Scientist: The target is a PqqD family protein from Pseudorhodoplanes sp., possibly just one domain of it. Its sequence is: MSVTAVGTTGVGVTVDSVLVRDMTVAAAPIDSGVAVLDLRAGNYVALNAVAGEIWFMLSEPRRVNEIFDILAADYGVGRATLLRDVLPFLQTLVDKRLVRPLDRSEIR

The starting antibody Fv, numbered sequentially along each chain, is: VH: EVKLQESGPSLVKPSQTLSLTCSVTGDSITRGFWSWIRQFPGNRLEYMGFVTRTGVTEYNPSLKSRISITRDTSKNQYYLDLNSVTTEDTAVYYCANLNKGYWGQGTTVTVSS VL: DIELTQSPATLSVTPGNSVSISCRASQSVALSADFQILFWYQQKSHESPRLLIKYATELVSGIPSRFSGSGSGTDFTLSINSVETEDLAVYFCQQSLNFPYTFGGGTKLEIK

The predicted pose of the binder on its target:
């Protein structure tokens, strides 16, 4: 059985998912990007420059496809790269409970 | 050598918009958090907000209805617009990147009739 | 907002003596036990601030080793061992853990 089919929260992140970061999670800009406190592990996670941008994009609810559009426009990367690199990263943030998917009742 | 340089008017009338430009040379604004900070008479420093390459911003709540920070990555510049100024907005305005320790020279802006 | 309170407001010292400047935060500026998002700046007259210390204790490259920082959580100290005449300045602490980022009120170091 593949662990990648279902995250620790039981929710698989898709391009249609709407995500928002937990605003109570401590985070600070650093030279290399953004440091985010992972309370469950008791240490911080260092996000690189692109990951740090995504973290701040999630200060408001945001659809994954919208994140992809912004990154494609500003970094000139293709959708295959975004699906390969960014989608698993977003899934990791959800699995760590640093980011939360909104269900349909929360989306307007 | 990295250089941040503020430019804009030194005198602005009350109720007008204060508009400043930060020109960055020696490093690219496509990485990091690019800030505006002001220093009032009496030395008090206030962090105003930042912008990133993708246009993500955070603004001090004390300024939120009046402030806009934008960027132009092709010119390697970023900008401050502060609306509806009063004499209490008289300060030295700095562009800065705090994590890298970059500060401009500062530009004195006086708000007076 | 995290308020940073510096003391003393003014400090007068004879060259060669050592001084300490205190910064107290209204709430913790620690991202983790070993990671304090607290900075120290020096500002000389008519100049922009100059970063001295990162993350409470890391001396910035090119800053004289007579400067050092210590503390954690809510209580921080900037120390200057064997003060020199060029150290005449105002010193600020600054936090970037919780937005809006804030500065201390400053400590003016005068040289006798």
């Amino acid at each position: 059985m593949s662990v990648t089919a279902v995250g620790t929260t039981g929710v698989g992140v898709t391009v249609d998912s709407v995500l928002v970061r937990d605003m109570t999670v401590a985070a600070a800009p650093i030279d290399s990007g953004v440091a985010v406190l992972d309370l469950r592990a008791g240490n911080y996670v260092a996000l690189n420059a692109v990951a740090g941008e995504i973290w701040f994009m999630l200060s408001e609810p945001r659809r994954v496809n919208e994140i992809f559009d912004i990154l494609a426009a500003d970094y000139g990367v293709g959708r295959a790269t975004l699906l390969r690199d960014v989608l698993p990263f977003l899934q990791t943030l959800v699995d760590k409970r640093l980011v939360r998917p909104l269900d349909r009742s929360e989306i307007r | 050598e990295v250089k941040l340089q503020e430019s804009g008017p030194s005198l602005v009338k009350p109720s007008q918009t204060l508009s400043l430009t930060c020109s960055v040379t020696g490093d690219s604004i496509t990485r990091g958090f690019w800030s505006w900070i002001r220093q009032f008479p009496g030395n008090r420093l206030e962090y105003m907000g930042f912008v990133t390459r993708t246009g993500v911003t955070e603004y001090n709540p004390s300024l939120k209805s009046r402030i806009s920070i934008t960027r132009d990555t092709s010119k390697n510049q970023y900008y401050l617009d502060l609306n509806s100024v009063t004499t209490e907005d008289t300060a030295v305005y700095y562009c800065a990147n705090l994590n890298k320790g970059y500060w401009g020279q500062g530009t004195t802006v006086t708000v007076s009739s | 907002d995290i308020e940073l309170t510096q003391s003393p407001a003014t400090l007068s010292v004879t060259p060669g003596n050592s001084v300490s400047i205190s910064c107290r935060a209204s709430q913790s500026v620690a991202l983790s036990a070993d990671f304090q998002i607290l900075f120290w700046y020096q500002q000389k007259s008519h100049e922009s601030p100059r970063l001295l210390i990162k993350y409470a204790t890391e001396l910035v490259s090119g800053i004289p080793s007579r400067f050092s920082g210590s503390g954690s959580g809510t209580d921080f100290t900037l120390s200057i061992n064997s003060v020199e005449t060029e150290d005449l300045a105002v010193y600020f602490c600054q936090q970037s853990l919780n937005f809006p980022y804030t500065f201390g009120g400053g400590t003016k170091l005068e040289i006798k």

Where does it sit?

Colleague: VH faces the target's helical residues, including E53, F56 and Y75, while VL lies mainly along the strands and loops around A26 to D31 and Y44. All structures and binding effects here are predictions from evaluating modelled interfaces, not measurements.

Scientist: What does VH R31N do? That CDR-H1 arginine has no lasting contact with the target.

Colleague: The calculation favors it, so it becomes the working design. Asparagine only grazes target S32 and A49. VH F33 gains contact with target G33, while VL K54 loses its salt bridge to target D31. These shifts don't clearly explain the gain.

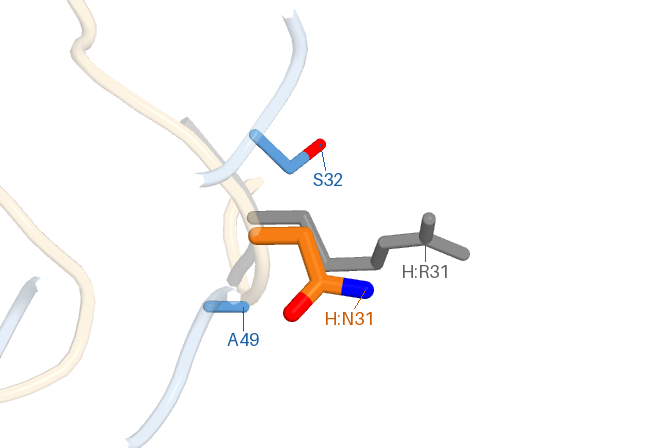
VH R31N near target S32 and A49, with the old side chain gray, the new one orange and target residues blue. The close-ups each come from a single predicted structure, whose polar contacts are dashed; the text follows the consensus of the predictions, so the two can differ.

Scientist: And VL L97T, in CDR-L3, where leucine brushes target A27 and A28?

Colleague: The calculation is essentially indifferent, and leucine stays. Threonine skims those alanines and A26. VL K54 and Y55 gain polar bonds to target D31, but VH F33 and N99 give up contacts, so the changes may cancel.

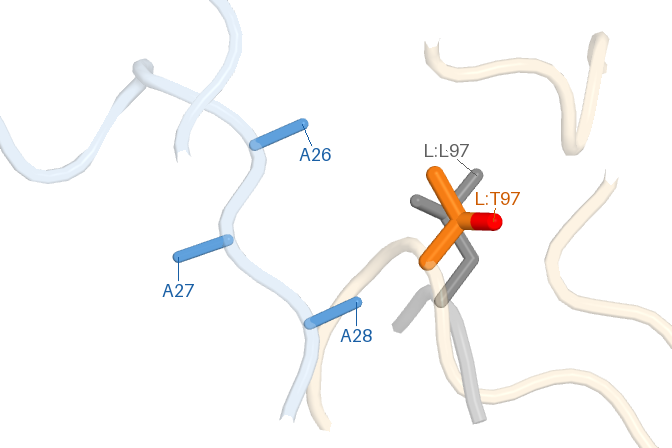
VL L97T beside target A26, A27 and A28.

Scientist: What about VH N31Q/E58I? N31 grazes the target, and E58 in CDR-H2 rests against target F56.

Colleague: This pair is favored, and both swaps enter the working design. Q31 makes no stable contact, while I58 keeps the one with F56. A hydrocarbon side chain plausibly suits that aromatic ring better than a carboxylate, though this variant alone cannot separate the swaps. The bridge from VL K54 to target D31 also returns.

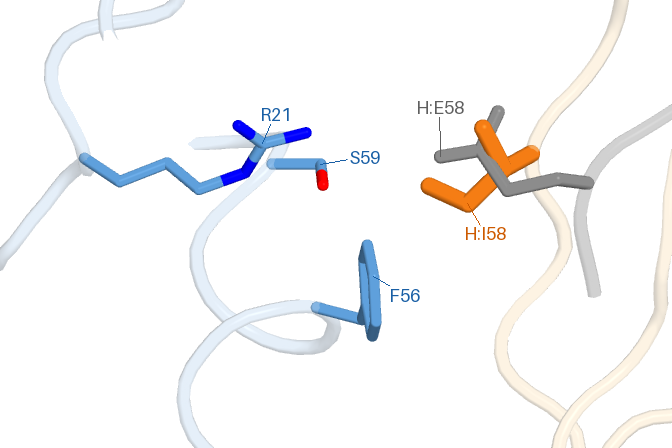
VH E58I with target R21, F56 and S59.

Scientist: Take VL K54S, at the framework lysine forming that salt bridge.

Colleague: It is disfavored, so lysine remains. Serine no longer engages the target, and neighboring VL Y55 loses its hydrogen bonds to target D31 too. VH N99 gains backbone hydrogen bonds, but these apparently don't compensate in this design.

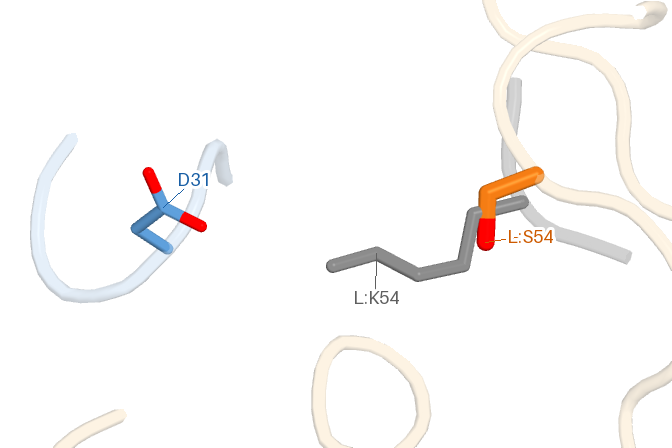
VL K54S and target D31.

Scientist: How about VH F33W with VL S96F? F33 lies against target V34 and F56, and S96 lightly touches target A27 to P29.

Colleague: The calculation disfavors the combination, and neither swap is kept. Both new rings reach target P29, but VH R53 loses its hydrogen bond to the backbone of target D74. Extra bulk might shift the antibody, though either swap could be responsible.

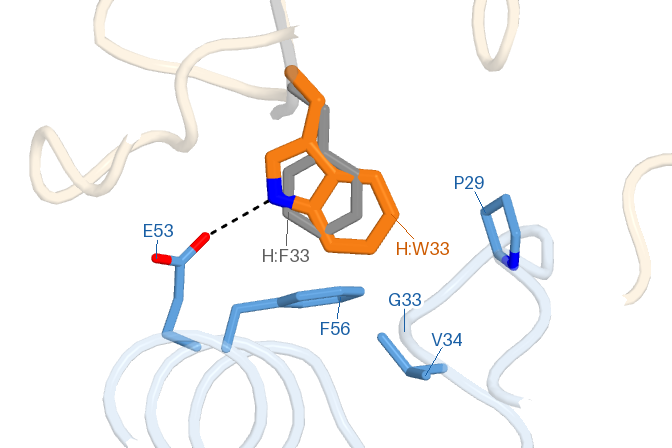
VH F33W among target P29, G33, V34, E53 and F56.

Scientist: Suppose VH F33W comes with VL L31A/K54R. F33 meets target V34 and F56, L31 nestles against A35, L37 and Y44, and K54 pairs with D31.

Colleague: That is strongly disfavored and is dropped. Tryptophan again adds P29 and arginine preserves the salt bridge, but alanine hardly reaches target L37 and Y44. VH R53 also lets go of target D74 and Y75. Uncovering the hydrophobic patch is a plausible cost, though it isn't isolated.

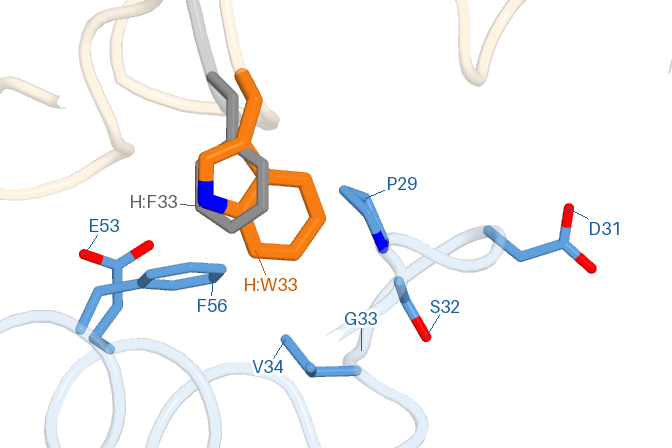
VH F33W with target P29, D31, S32, G33, V34, E53 and F56.

Scientist: What of VH K100R, in CDR-H3? The lysine makes no regular contact.

Colleague: Although it conserves charge, it is disfavored, and lysine stays. Arginine merely brushes target S32, while VL Y55 loses its hydrogen bonds to target D31 and VH F33 slips off V34. The cost may be indirect.

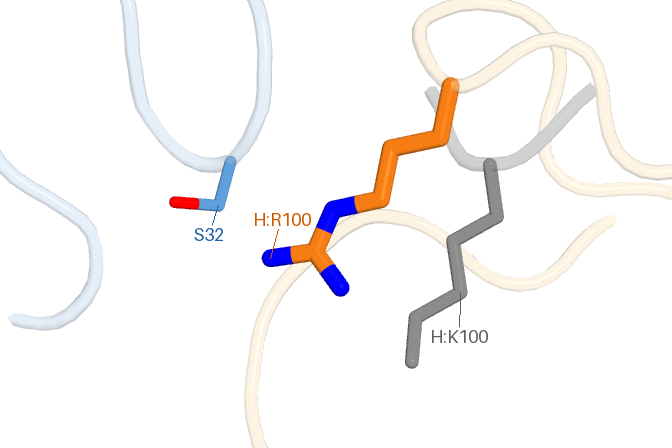
VH K100R near target S32.

Scientist: And VH Q31N? The glutamine has no consistent partner on the target.

Colleague: The calculation sees little difference, so Q31 is retained. Asparagine finds no partner either. Since the amides are interchangeable here, the earlier gain from VH N31Q/E58I most likely comes from E58I.

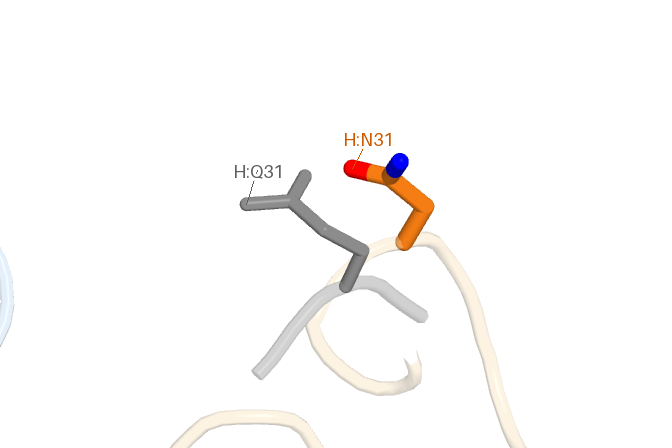
VH Q31N, with no target residue close enough to draw.

Scientist: Consider VH R53K with VL L31F/L97E. R53 hydrogen-bonds to target E53, forms a salt bridge and hydrogen bond with D74, and leans on Y75. L31 covers A35, L37 and Y44, while L97 contacts A26 and bonds to A27 backbone to backbone.

Colleague: They are heavily disfavored, and the working design stands. The variant has no reliable predicted placement, so its contacts can't be read. Lysine offers fewer hydrogen-bond donors, phenylalanine is bulkier, and glutamate puts charge beside alanines. Any could contribute.

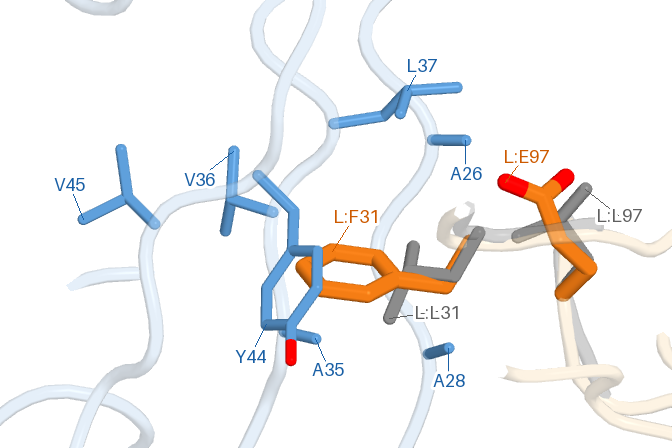
VL L31F/L97E laid onto the earlier design's pose, with target A26, A28, A35, V36, L37, Y44 and V45.

Scientist: What happens with VL I37D/S96N? I37 in CDR-L1 sits against target A28, and S96 skims A27 to P29.

Colleague: The calculation disfavors this by a wide margin, and it is set aside. The binding arrangement is uncertain. Burying aspartate against a nonpolar stretch could be costly, but the asparagine's share is unknown.

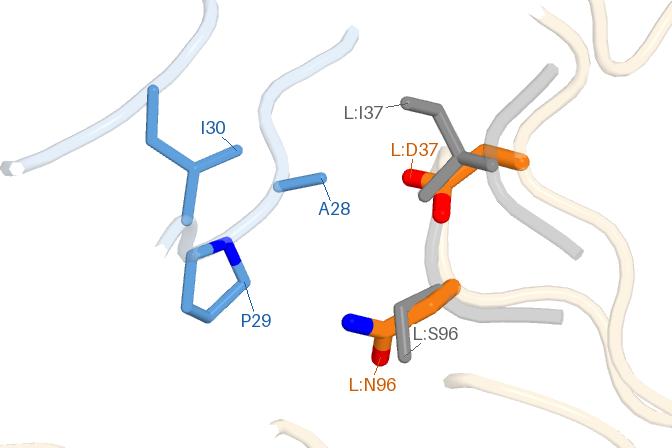
VL I37D/S96N beside target A28, P29 and I30.

Scientist: How does VH T52I with VL L97E fare? T52 in CDR-H2 hydrogen-bonds to target E53, and L97 contacts A26 and the A27 backbone.

Colleague: It is sharply disfavored, so neither swap carries forward. Glutamate keeps the leucine's contacts. Isoleucine touches target E53 but cannot hydrogen-bond through its side chain, and VH T54 loses contact with target M57 and I70. Depriving E53 of a polar partner may hurt, as may the added charge on VL.

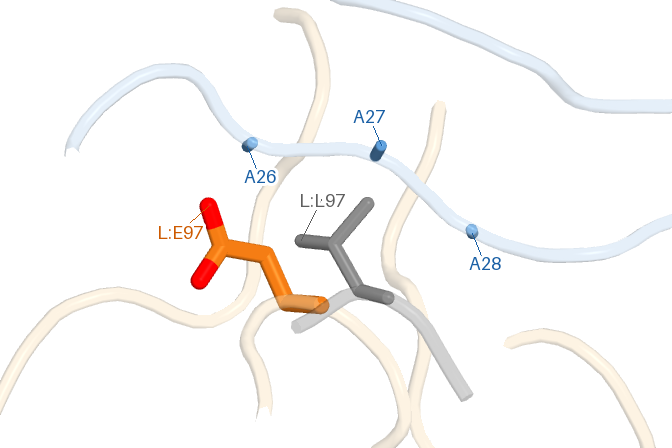
VL L97E alongside target A26, A27 and A28.

Scientist: And VH T52R with VL F35M/Y55W? T52 bonds to target E53, F35 lies against I30 and Y44, and Y55 hydrogen-bonds to D31.

Colleague: This set is favored by the calculation, and all its swaps join the working design. Arginine forms a salt bridge with target E53, rests against F56 and hydrogen-bonds to the backbones of S32 and A49. VH Q31 now bonds to S32 as well. The new VL side chains make only glancing contacts, and VL K54 loses its bridge to D31, so that bridge isn't indispensable. Arginine looks the likeliest contributor, but the swaps come together.

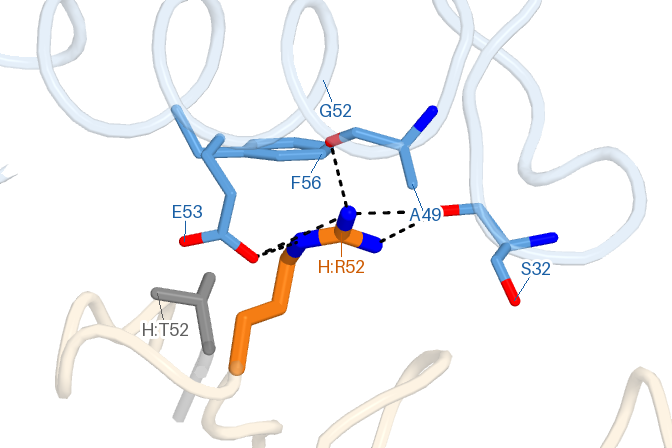
VH T52R among target S32, A49, G52, E53 and F56.

Scientist: What does VH R52K do to that position, which engages target S32, A49, E53 and F56?

Colleague: Lysine is strongly disfavored, and arginine stays. The model cannot place this variant with confidence. Positive charge alone seems insufficient, probably because lysine lacks the reach and the broad guanidinium group that let arginine bond in several directions.

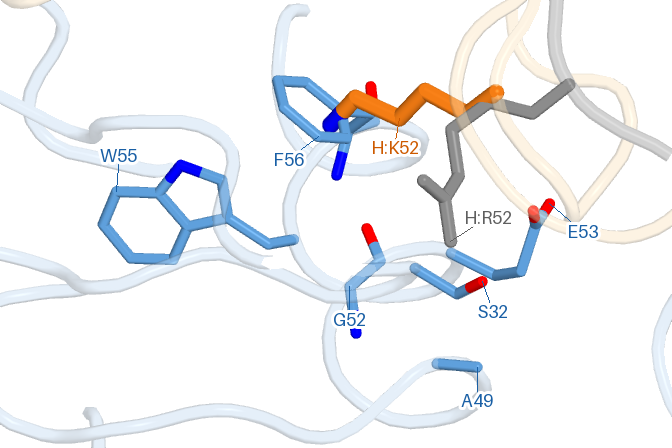
VH R52K laid onto the earlier design's pose, with target S32, A49, G52, E53, W55 and F56.

Scientist: And VH R52L, replacing the same arginine and its contacts?

Colleague: The calculation disfavors leucine, though less severely, and R52 remains. Leucine still lies against target E53 and F56 but forfeits the salt bridge and backbone hydrogen bonds. Nonpolar contact may preserve the fit without replacing those polar interactions.

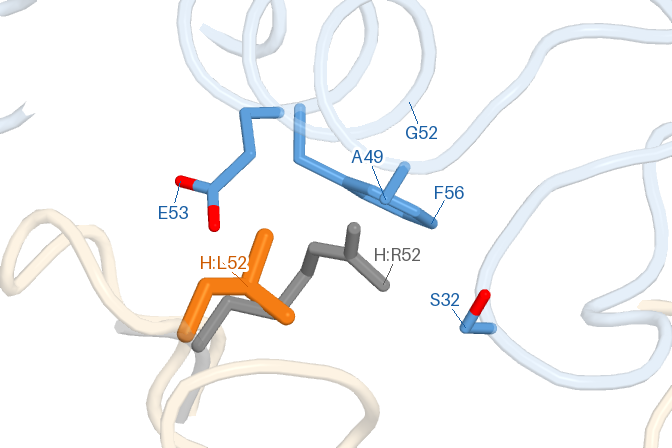
VH R52L with target S32, A49, G52, E53 and F56.

Scientist: What about VL L31F/L97R/Y101F? L31 covers target A35, L37 and Y44, L97 meets A26, and Y101 in CDR-L3 meets P29.

Colleague: That combination is heavily disfavored and isn't adopted. No dependable pose emerges. As with the earlier variant pairing VL L31F with a charge at VL 97, crowding or poorly accommodated charge could be involved, and the lost tyrosine hydroxyl can't be excluded.

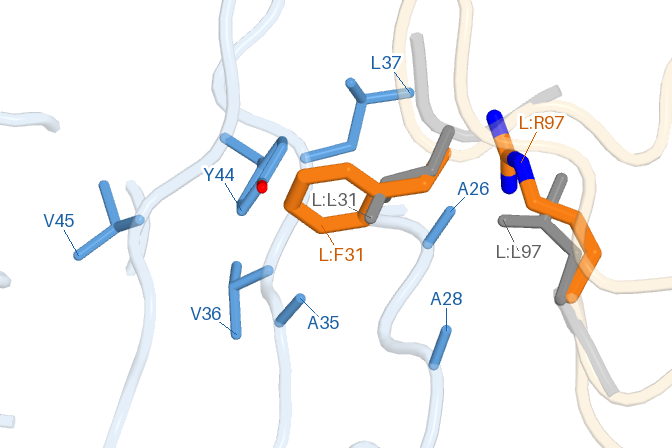
VL L31F/L97R laid onto the earlier design's pose, with target A26, A28, A35, V36, L37, Y44 and V45.

Scientist: Which design comes out best overall?

Colleague: The one carrying VH R31Q/T52R/E58I and VL F35M/Y55W. The calculation strongly favors it over the start, and its interface is predicted with confidence. Its sequence is: VH: EVKLQESGPSLVKPSQTLSLTCSVTGDSITQGFWSWIRQFPGNRLEYMGFVRRTGVTIYNPSLKSRISITRDTSKNQYYLDLNSVTTEDTAVYYCANLNKGYWGQGTTVTVSS VL: DIELTQSPATLSVTPGNSVSISCRASQSVALSADMQILFWYQQKSHESPRLLIKWATELVSGIPSRFSGSGSGTDFTLSINSVETEDLAVYFCQQSLNFPYTFGGGTKLEIK

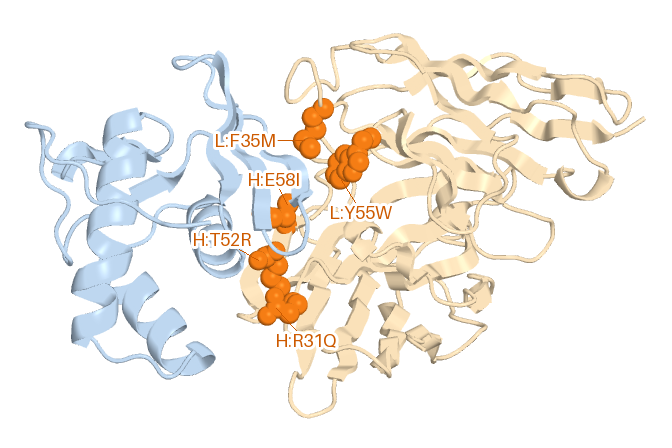
The whole final complex, with the target pale blue, the binder pale orange and side chains that differ from the start as orange spheres.

Scientist: So what does this target want from a binder?

Colleague: The predictions favor arginine at VH 52, pairing with target E53 and bonding to nearby backbone. Around target F56 they favor nonpolar side chains, supplied by VH F33, F50, V56 and I58. VH R53 and T54 hold the helical surface near target D74, and VH N99 bonds to the backbone of target P29 and D31. On VL, L31 covers the patch around target L37 and Y44, while I37, L97 and Y101 follow the stretch from A26 to P29. VH 31 is tolerant of either amide.

The predictions argue against lysine or leucine at VH 52 and, in the design where they appear, serine at VL 54 and arginine at VH 100. Resizing VL L31, adding bulk near target P29 and putting charge at VL 37 or 97 also look unfavorable, though that evidence comes only from combined swaps.